Researcher: What surface does this minibinder cover on its target, a DUF1934 domain-containing protein from Veillonellaceae?

Target: MLKPVVVKIHSIQQDEIGKKTEFELVSTGTAHVQGDTQYIRYDERMMSEMDGVNTLVKVFPDQSISLVRTGKIHQHHDFRKGQEEDSIYALEDGDFQLHTKVYECQVDMQDGIGTIHLEYNLSLEGMFYNYTKLTITVQEDRA

Starting binder: EEIVRINPEELLERMKMMRKALKEYIKLRKEKKEGKVSEEDYEKKRSEIRKRMNEAQGALKFPGFSLPASLN

The predicted pose of the binder on its target:
Amino acid sequence: MLKPVVVKIHSIQQDEIGKKTEFELVSTGTAHVQGDTQYIRYDERMMSEMDGVNTLVKVFPDQSISLVRTGKIHQHHDFRKGQEEDSIYALEDGDFQLHTKVYECQVDMQDGIGTIHLEYNLSLEGMFYNYTKLTITVQEDRA
Amino acid sequence: EEIVRINPEELLERMKMMRKALKEYIKLRKEKKEGKVSEEDYEKKRSEIRKRMNEAQGALKFPGFSLPASLN
């Protein structure tokens, strides 16, 4: 049974010289559980202009998650504490190599409700680097 | 210590800046590979693009990451 939820995303990003940027986004979506996996779906609320991107967060019992984006973009990525990965970021006009290292992936989620905390580094071919602290909070959307 | 809080409209603008900078970088890489730009000019242009990418940070969407991995 799909449960309506509010998804709050809080991000603090730090660039290579230590400058910090913070934003918060609030979206609505749905949550459900199938077996031991929790599924949270929401639309990217910044899409007033260009993005029809739907995001699915899969939450596993082992303190790991998967992110799947569909629509204008198709992406799949796994997050687990200690994971380090090289991946390809593909645009219509060309590809980039990304390097990612996950320092924290803490999941406190039950029945599709709770919090996820991530900390990770991201770099793109030496062109830029950032460090991100991310909190995803999922609450029931009660009318 | 200074933290800059950005709103959704500014976040969208930074996404546009980042996408444009990424396209410029792809073009520059191609020109370098084809021998159409000197090493000196390549490094100068690369540095200018890198500066714009850093100004756009906080708005980047990347494969396999939620919006807050760059925009979440």
């Amino acid at each position: 049974m799909l449960k309506p939820v509010v998804v709050k995303i809080h991000s603090i990003q730090q660039d290579e010289i230590g400058k910090k940027t913070e934003f918060e986004l609030v979206s609505t979506g749905t949550a459900h559980v199938q077996g031991d996996t929790q599924y949270i779906r929401y639309d990217e609320r910044m899409m007033s202009e260009m993005d029809g991107v739907n995001t699915l967060v899969k939450v596993f019992p082992d303190q790991s998650i998967s992110l799947v984006r569909t629509g204008k973009i198709h992406q799949h990525h796994d997050f687990r504490k200690g994971q380090e990965e090289d991946s390809i970021y593909a645009l219509e006009d060309g590809d980039f190599q990304l390097h990612t290292k996950v320092y924290e992936c803490q999941v406190d989620m039950q029945d599709g409700i709770g919090t996820i905390h991530l900390e990770y580094n991201l770099s793109l071919e030496g062109m830029f680097y950032n460090y991100t602290k991310l909190t995803i909070t999922v609450q029931e959307d009660r009318a | 210590e200074e933290i800059v809080r950005i709103n959704p409209e500014e976040l969208l603008e930074r996404m546009k800046m980042m996408r444009k900078a990424l396209k410029e970088y792809i073009k520059l890489r191609k020109e370098k590979k084809e021998g159409k730009v000197s090493e000196e000019d390549y490094e100068k242009k690369r540095s200018e693009i890198r500066k714009r990418m850093n100004e756009a940070q906080g708005a980047l969407k990347f494969p396999g990451f939620s919006l807050p991995a760059s925009l979440n």

Modeller: Mostly strands and their connecting loops. The binder's short strand pairs with target K20 and E22, its helices cover target F96, M127 and F128, and a loop follows them along the surface. All structures and outcomes here are computed predictions, not measurements.

Researcher: Which direction does affinity move with R14→I + K16→R + R46→N?

Modeller: Sharply downward in the prediction, with no reliable placement. Binder R14 and K16 contribute little contact, but R46 rests on target M127. Shortening it may remove useful packing, though no replacement is isolated.

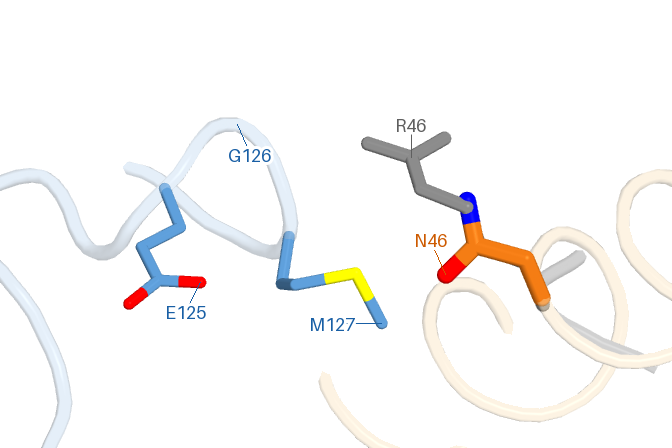
R46→N on the earlier pose near target G126 and M127, with the old side chain gray, the new orange and target residues blue. Only one of the repeated predictions is pictured each time, with dashes for its possible hydrogen bonds; some don't hold up in repeat predictions, and the text doesn't count them.

Researcher: Compare V4→N + L11→N + R29→W with the running best: which binds more tightly?

Modeller: The running best is predicted to, by far; the mutant finds no dependable pose. Polar asparagine may suit target F23 and L25 less than binder L11 does, and tryptophan cannot reproduce R29's salt bridge to target E125. V4 pairs through its backbone, so its role is less clear.

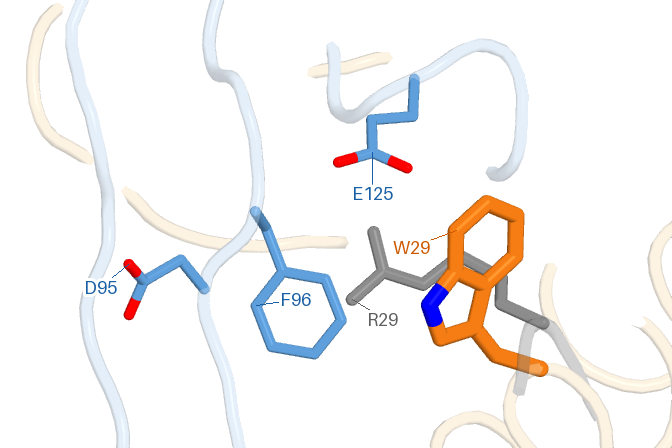
R29→W on the earlier pose near target D95, F96 and E125.

Researcher: Could F62→Y + S66→L + S70→D give a tighter hold?

Modeller: No, the predicted hold stays similar. The pose shifts, binder position 62 trades target L122 for I9, and the new leucine leans on target R69. Binder position 70 still has no lasting contact.

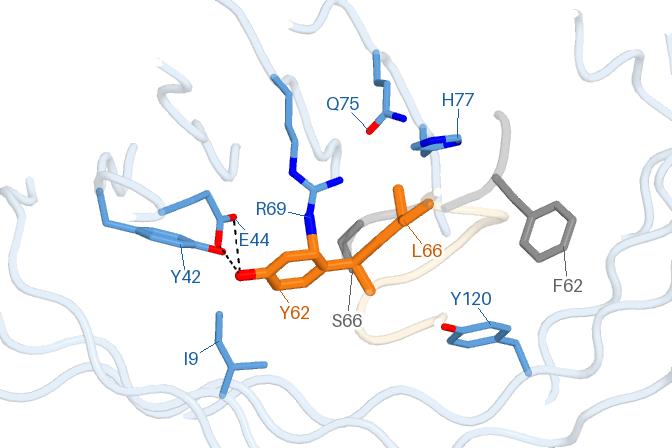
F62→Y + S66→L near target I9 and R69.

Researcher: Does L11→M + P63→Q bind less or more avidly?

Modeller: About equally, as modelled. In a shifted pose, methionine keeps target F23 and swaps L25 for M47, while glutamine reaches target F79 and hydrogen-bonds through its backbone to Y120. The starting design stays.

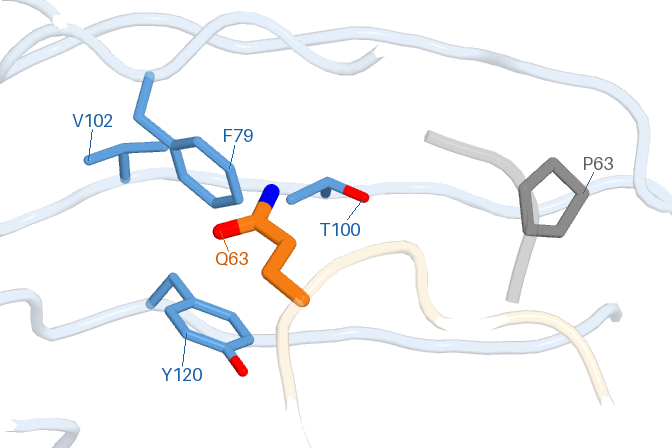
P63→Q near target F79 and Y120.

Researcher: How does G58→T + P63→S + F65→D look for binding?

Modeller: Unremarkable, with predicted binding unchanged. The binder repositions, aspartate forms a salt bridge with target R69, and serine meets target F23. Hydrogen bonds from binder G58 to target Q13 and binder Q57 to target N130 disappear, perhaps cancelling the gains.

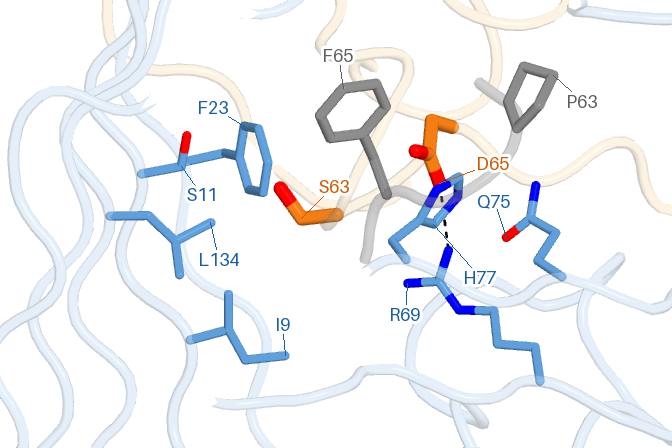
P63→S + F65→D near target F23 and R69.

Researcher: Does Y25→R + G58→R + P63→A push affinity up or down?

Modeller: Far down in the prediction, with no trustworthy pose. Binder Y25's ring lies against target F96, E125 and M127, and G58's backbone bonds to target Q13. Arginines could disturb either site; their effects cannot be separated.

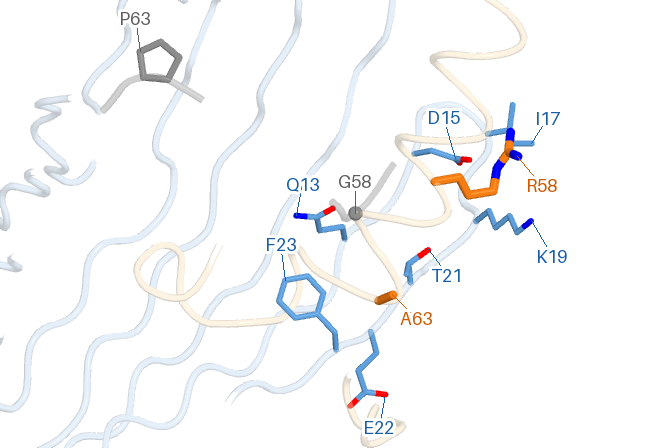
G58→R + P63→A on the earlier pose near target Q13 and F23.

Researcher: Which way does affinity move with R50→K + K61→P?

Modeller: Upward, as computed, making this the running best. Binder position 61 had no stable contact; as proline it sits against target F23 in a shifted pose and may stiffen the loop. Lysine keeps target G126 and M127 in reach but loses the salt bridge to E16. The credit belongs to the pair.

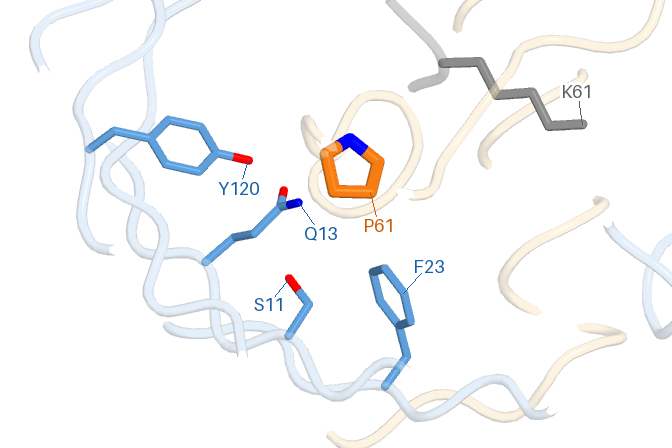
K61→P near target Q13 and F23.

Researcher: Which binds more tightly, N7→T + Y25→W + L60→F or the running best?

Modeller: The mutant is predicted to, so all three carry forward. Binder L60 touched only target F128; phenylalanine adds Y89, L98, L122 and L124, plus a backbone bond to Q13. Tryptophan lies against target F96, E125 and M127, while binder position 7 remains unengaged. Filling that hydrophobic patch is a plausible, unisolated cause.

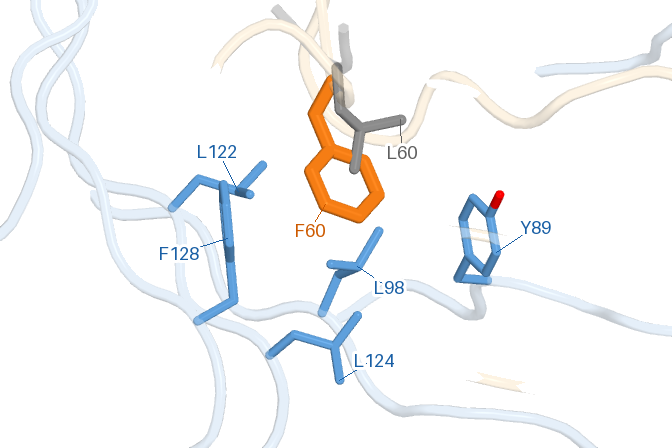
L60→F among target Y89, L98, L122, L124 and F128.

Researcher: Could A69→D tighten the hold?

Modeller: No, the modelled hold is similar. Neither side chain at this binder loop position settles against the target, so the charge has no evident partner.

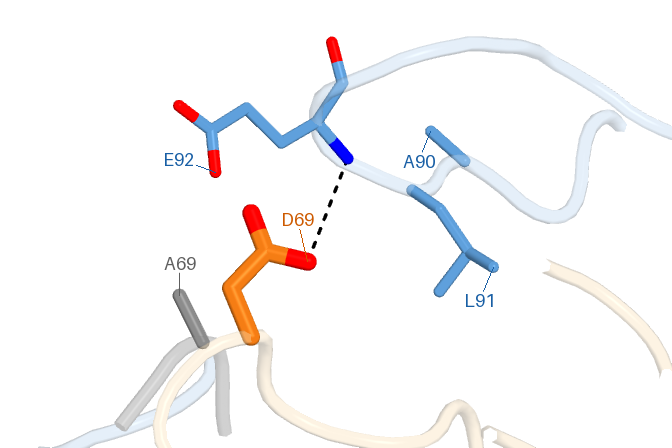
A69→D near target A90, L91 and E92.

Researcher: Is the L22→V mutant less or more avid?

Modeller: More avid in the prediction, and it becomes the running best. In the binder's first helix, leucine contacted target Y89, F96 and L124; valine contacts L91 and F96. Binder W25 loses some packing but hydrogen-bonds to target E125, and R29 regains its bond to target D95's backbone. The smaller side chain may let the helix seat better.

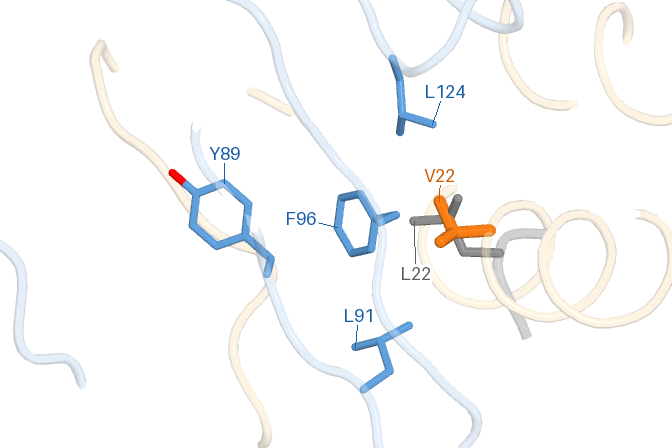
L22→V near target Y89, L91, F96 and L124.

Researcher: How does I6→L + P63→V + L67→P look?

Modeller: Predicted binding is unchanged. Binder position 6 keeps its strand pairing but loses target F23. Valine exchanges target L118 for H77 and gains a backbone bond to Y120. Binder position 67 only grazes the target either way.

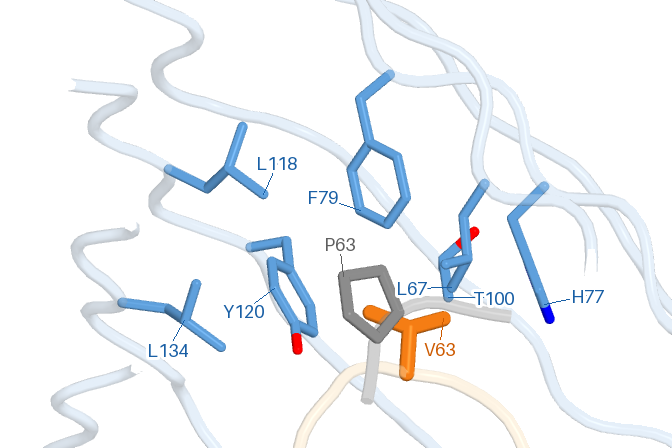
P63→V near target H77, F79 and Y120.

Researcher: Does M15→W push affinity up or down?

Modeller: Down, by prediction. Binder M15 merely brushes target M47, whereas tryptophan presses against target E49. A bulky ring may fit poorly beside that acidic residue, though the contacts alone don't explain the decline.

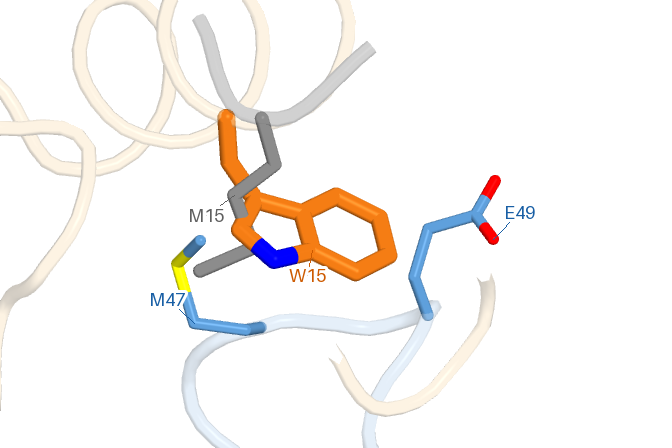
M15→W near target M47 and E49.

Researcher: Where does affinity go with W25→N + G58→T?

Modeller: Steeply downward, as modelled. Asparagine still contacts target E125 and M127, and threonine bonds to target Q13, but binder N54 and Q57 lose hydrogen bonds to target D15, Y129 and N130. An earlier mutant tolerated G58→T, which casts suspicion on losing the ring, although the surrounding sequence differs.

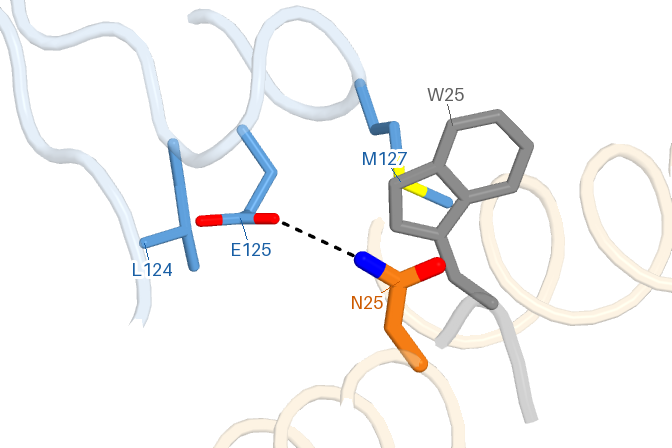
W25→N near target E125 and M127.

Researcher: Compare P63→V alone with the running best: which is tighter?

Modeller: Neither; the predictions look equivalent. Valine again lies against target H77, F79 and Y120, while binder F62 leaves target I9 for F79, L118 and I136. The loop seems to have alternative ways of covering this surface.

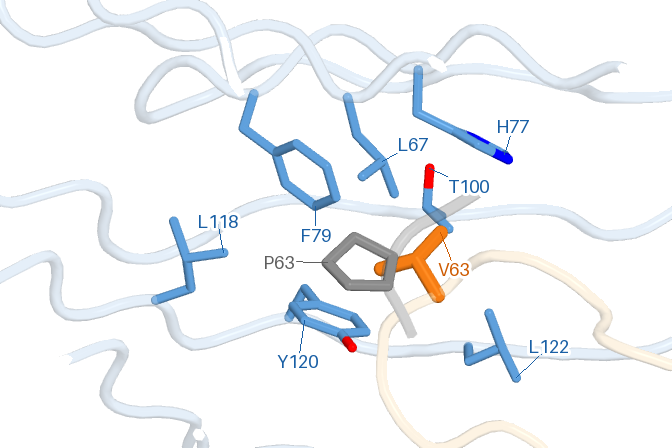
P63→V near target H77, F79, L118 and Y120.

Researcher: Could N54→R strengthen the hold?

Modeller: No, it is expected to stay similar. This residue in the binder's second helix trades a hydrogen bond with target D15 for a salt bridge with E16. Binder Q57 moves from target F128, Y129 and N130 toward Q13 and Q14, apparently an even exchange.

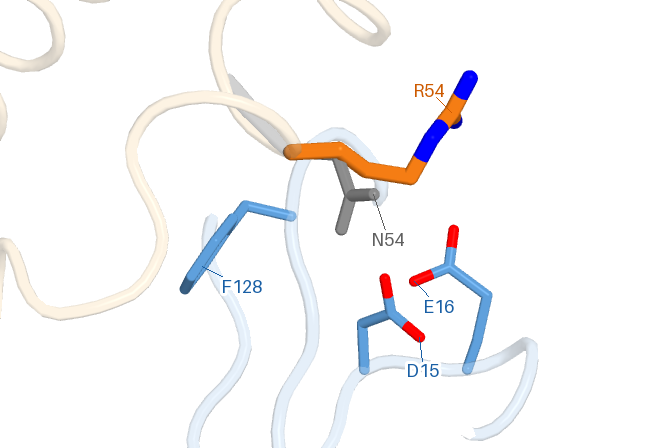
N54→R near target D15 and E16.

Researcher: Does F65→L + P68→F bind less or more avidly?

Modeller: Equally avidly, as computed. Leucine firms up a glancing loop contact, meeting target E44, M50 and R69. Phenylalanine leaves target I73 for Y89, L91 and F96. Why the added contacts bring no benefit is unclear.

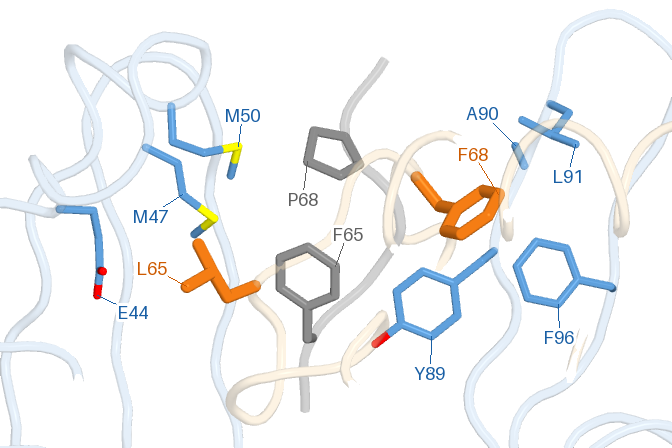
F65→L + P68→F near target E44, M50, Y89, L91 and F96.

Researcher: How does A69→D look now that the binder carries V22?

Modeller: Unremarkable again, with predicted binding unchanged. Aspartate still finds no lasting partner, although neighbouring binder P68 picks up target M50.

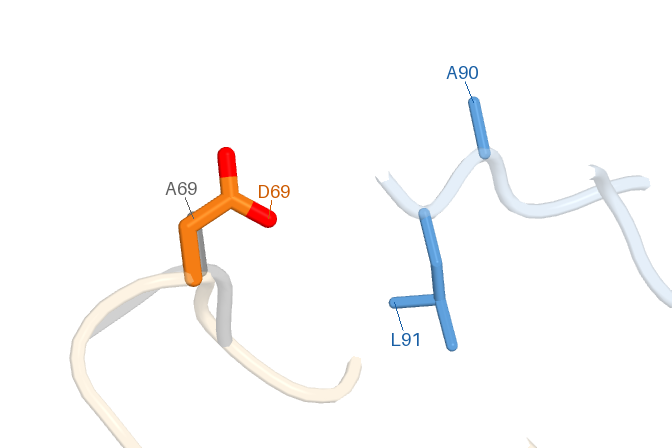
A69→D near target A90 and L91.

Researcher: Which design comes out best overall?

Modeller: The one carrying N7→T + L22→V + Y25→W + R50→K + L60→F + K61→P. It is predicted to bind far better than the start, with a confidently modelled interface.

Final binder: EEIVRITPEELLERMKMMRKAVKEWIKLRKEKKEGKVSEEDYEKKRSEIKKRMNEAQGAFPFPGFSLPASLN

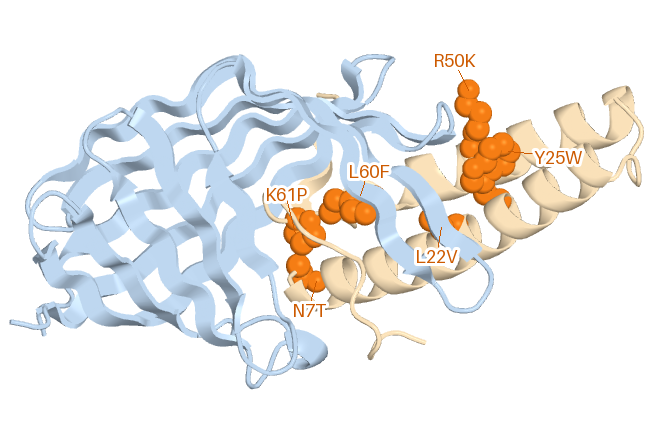
The final complex, with the target pale blue, the binder pale orange and changed side chains as orange spheres.

Researcher: What does this target want from a binder?

Modeller: The predictions favor a strand paired with target K20 and E22, backed by hydrophobic packing from binder position 11, leucine or methionine, onto target F23. On the helices, they favor valine over leucine at binder 22, against target L91 and F96, and an aromatic at 25 beside target M127. The best design also keeps R29 paired with target E125, and long side chains at binder 46, 50 and 53 around target M127.

In the binder's loop, they favor F60 against target L98, L122 and F128, and P61 against target F23, though both arrive with other replacements. Replacements tried from binder position 62 onward make little predicted difference, even when they add contacts.

The predictions argue against tryptophan at binder 15. More tentatively, since these come in combinations, avoid removing the ring at 25, making 11 polar, or giving up the arginines at 29 and 46.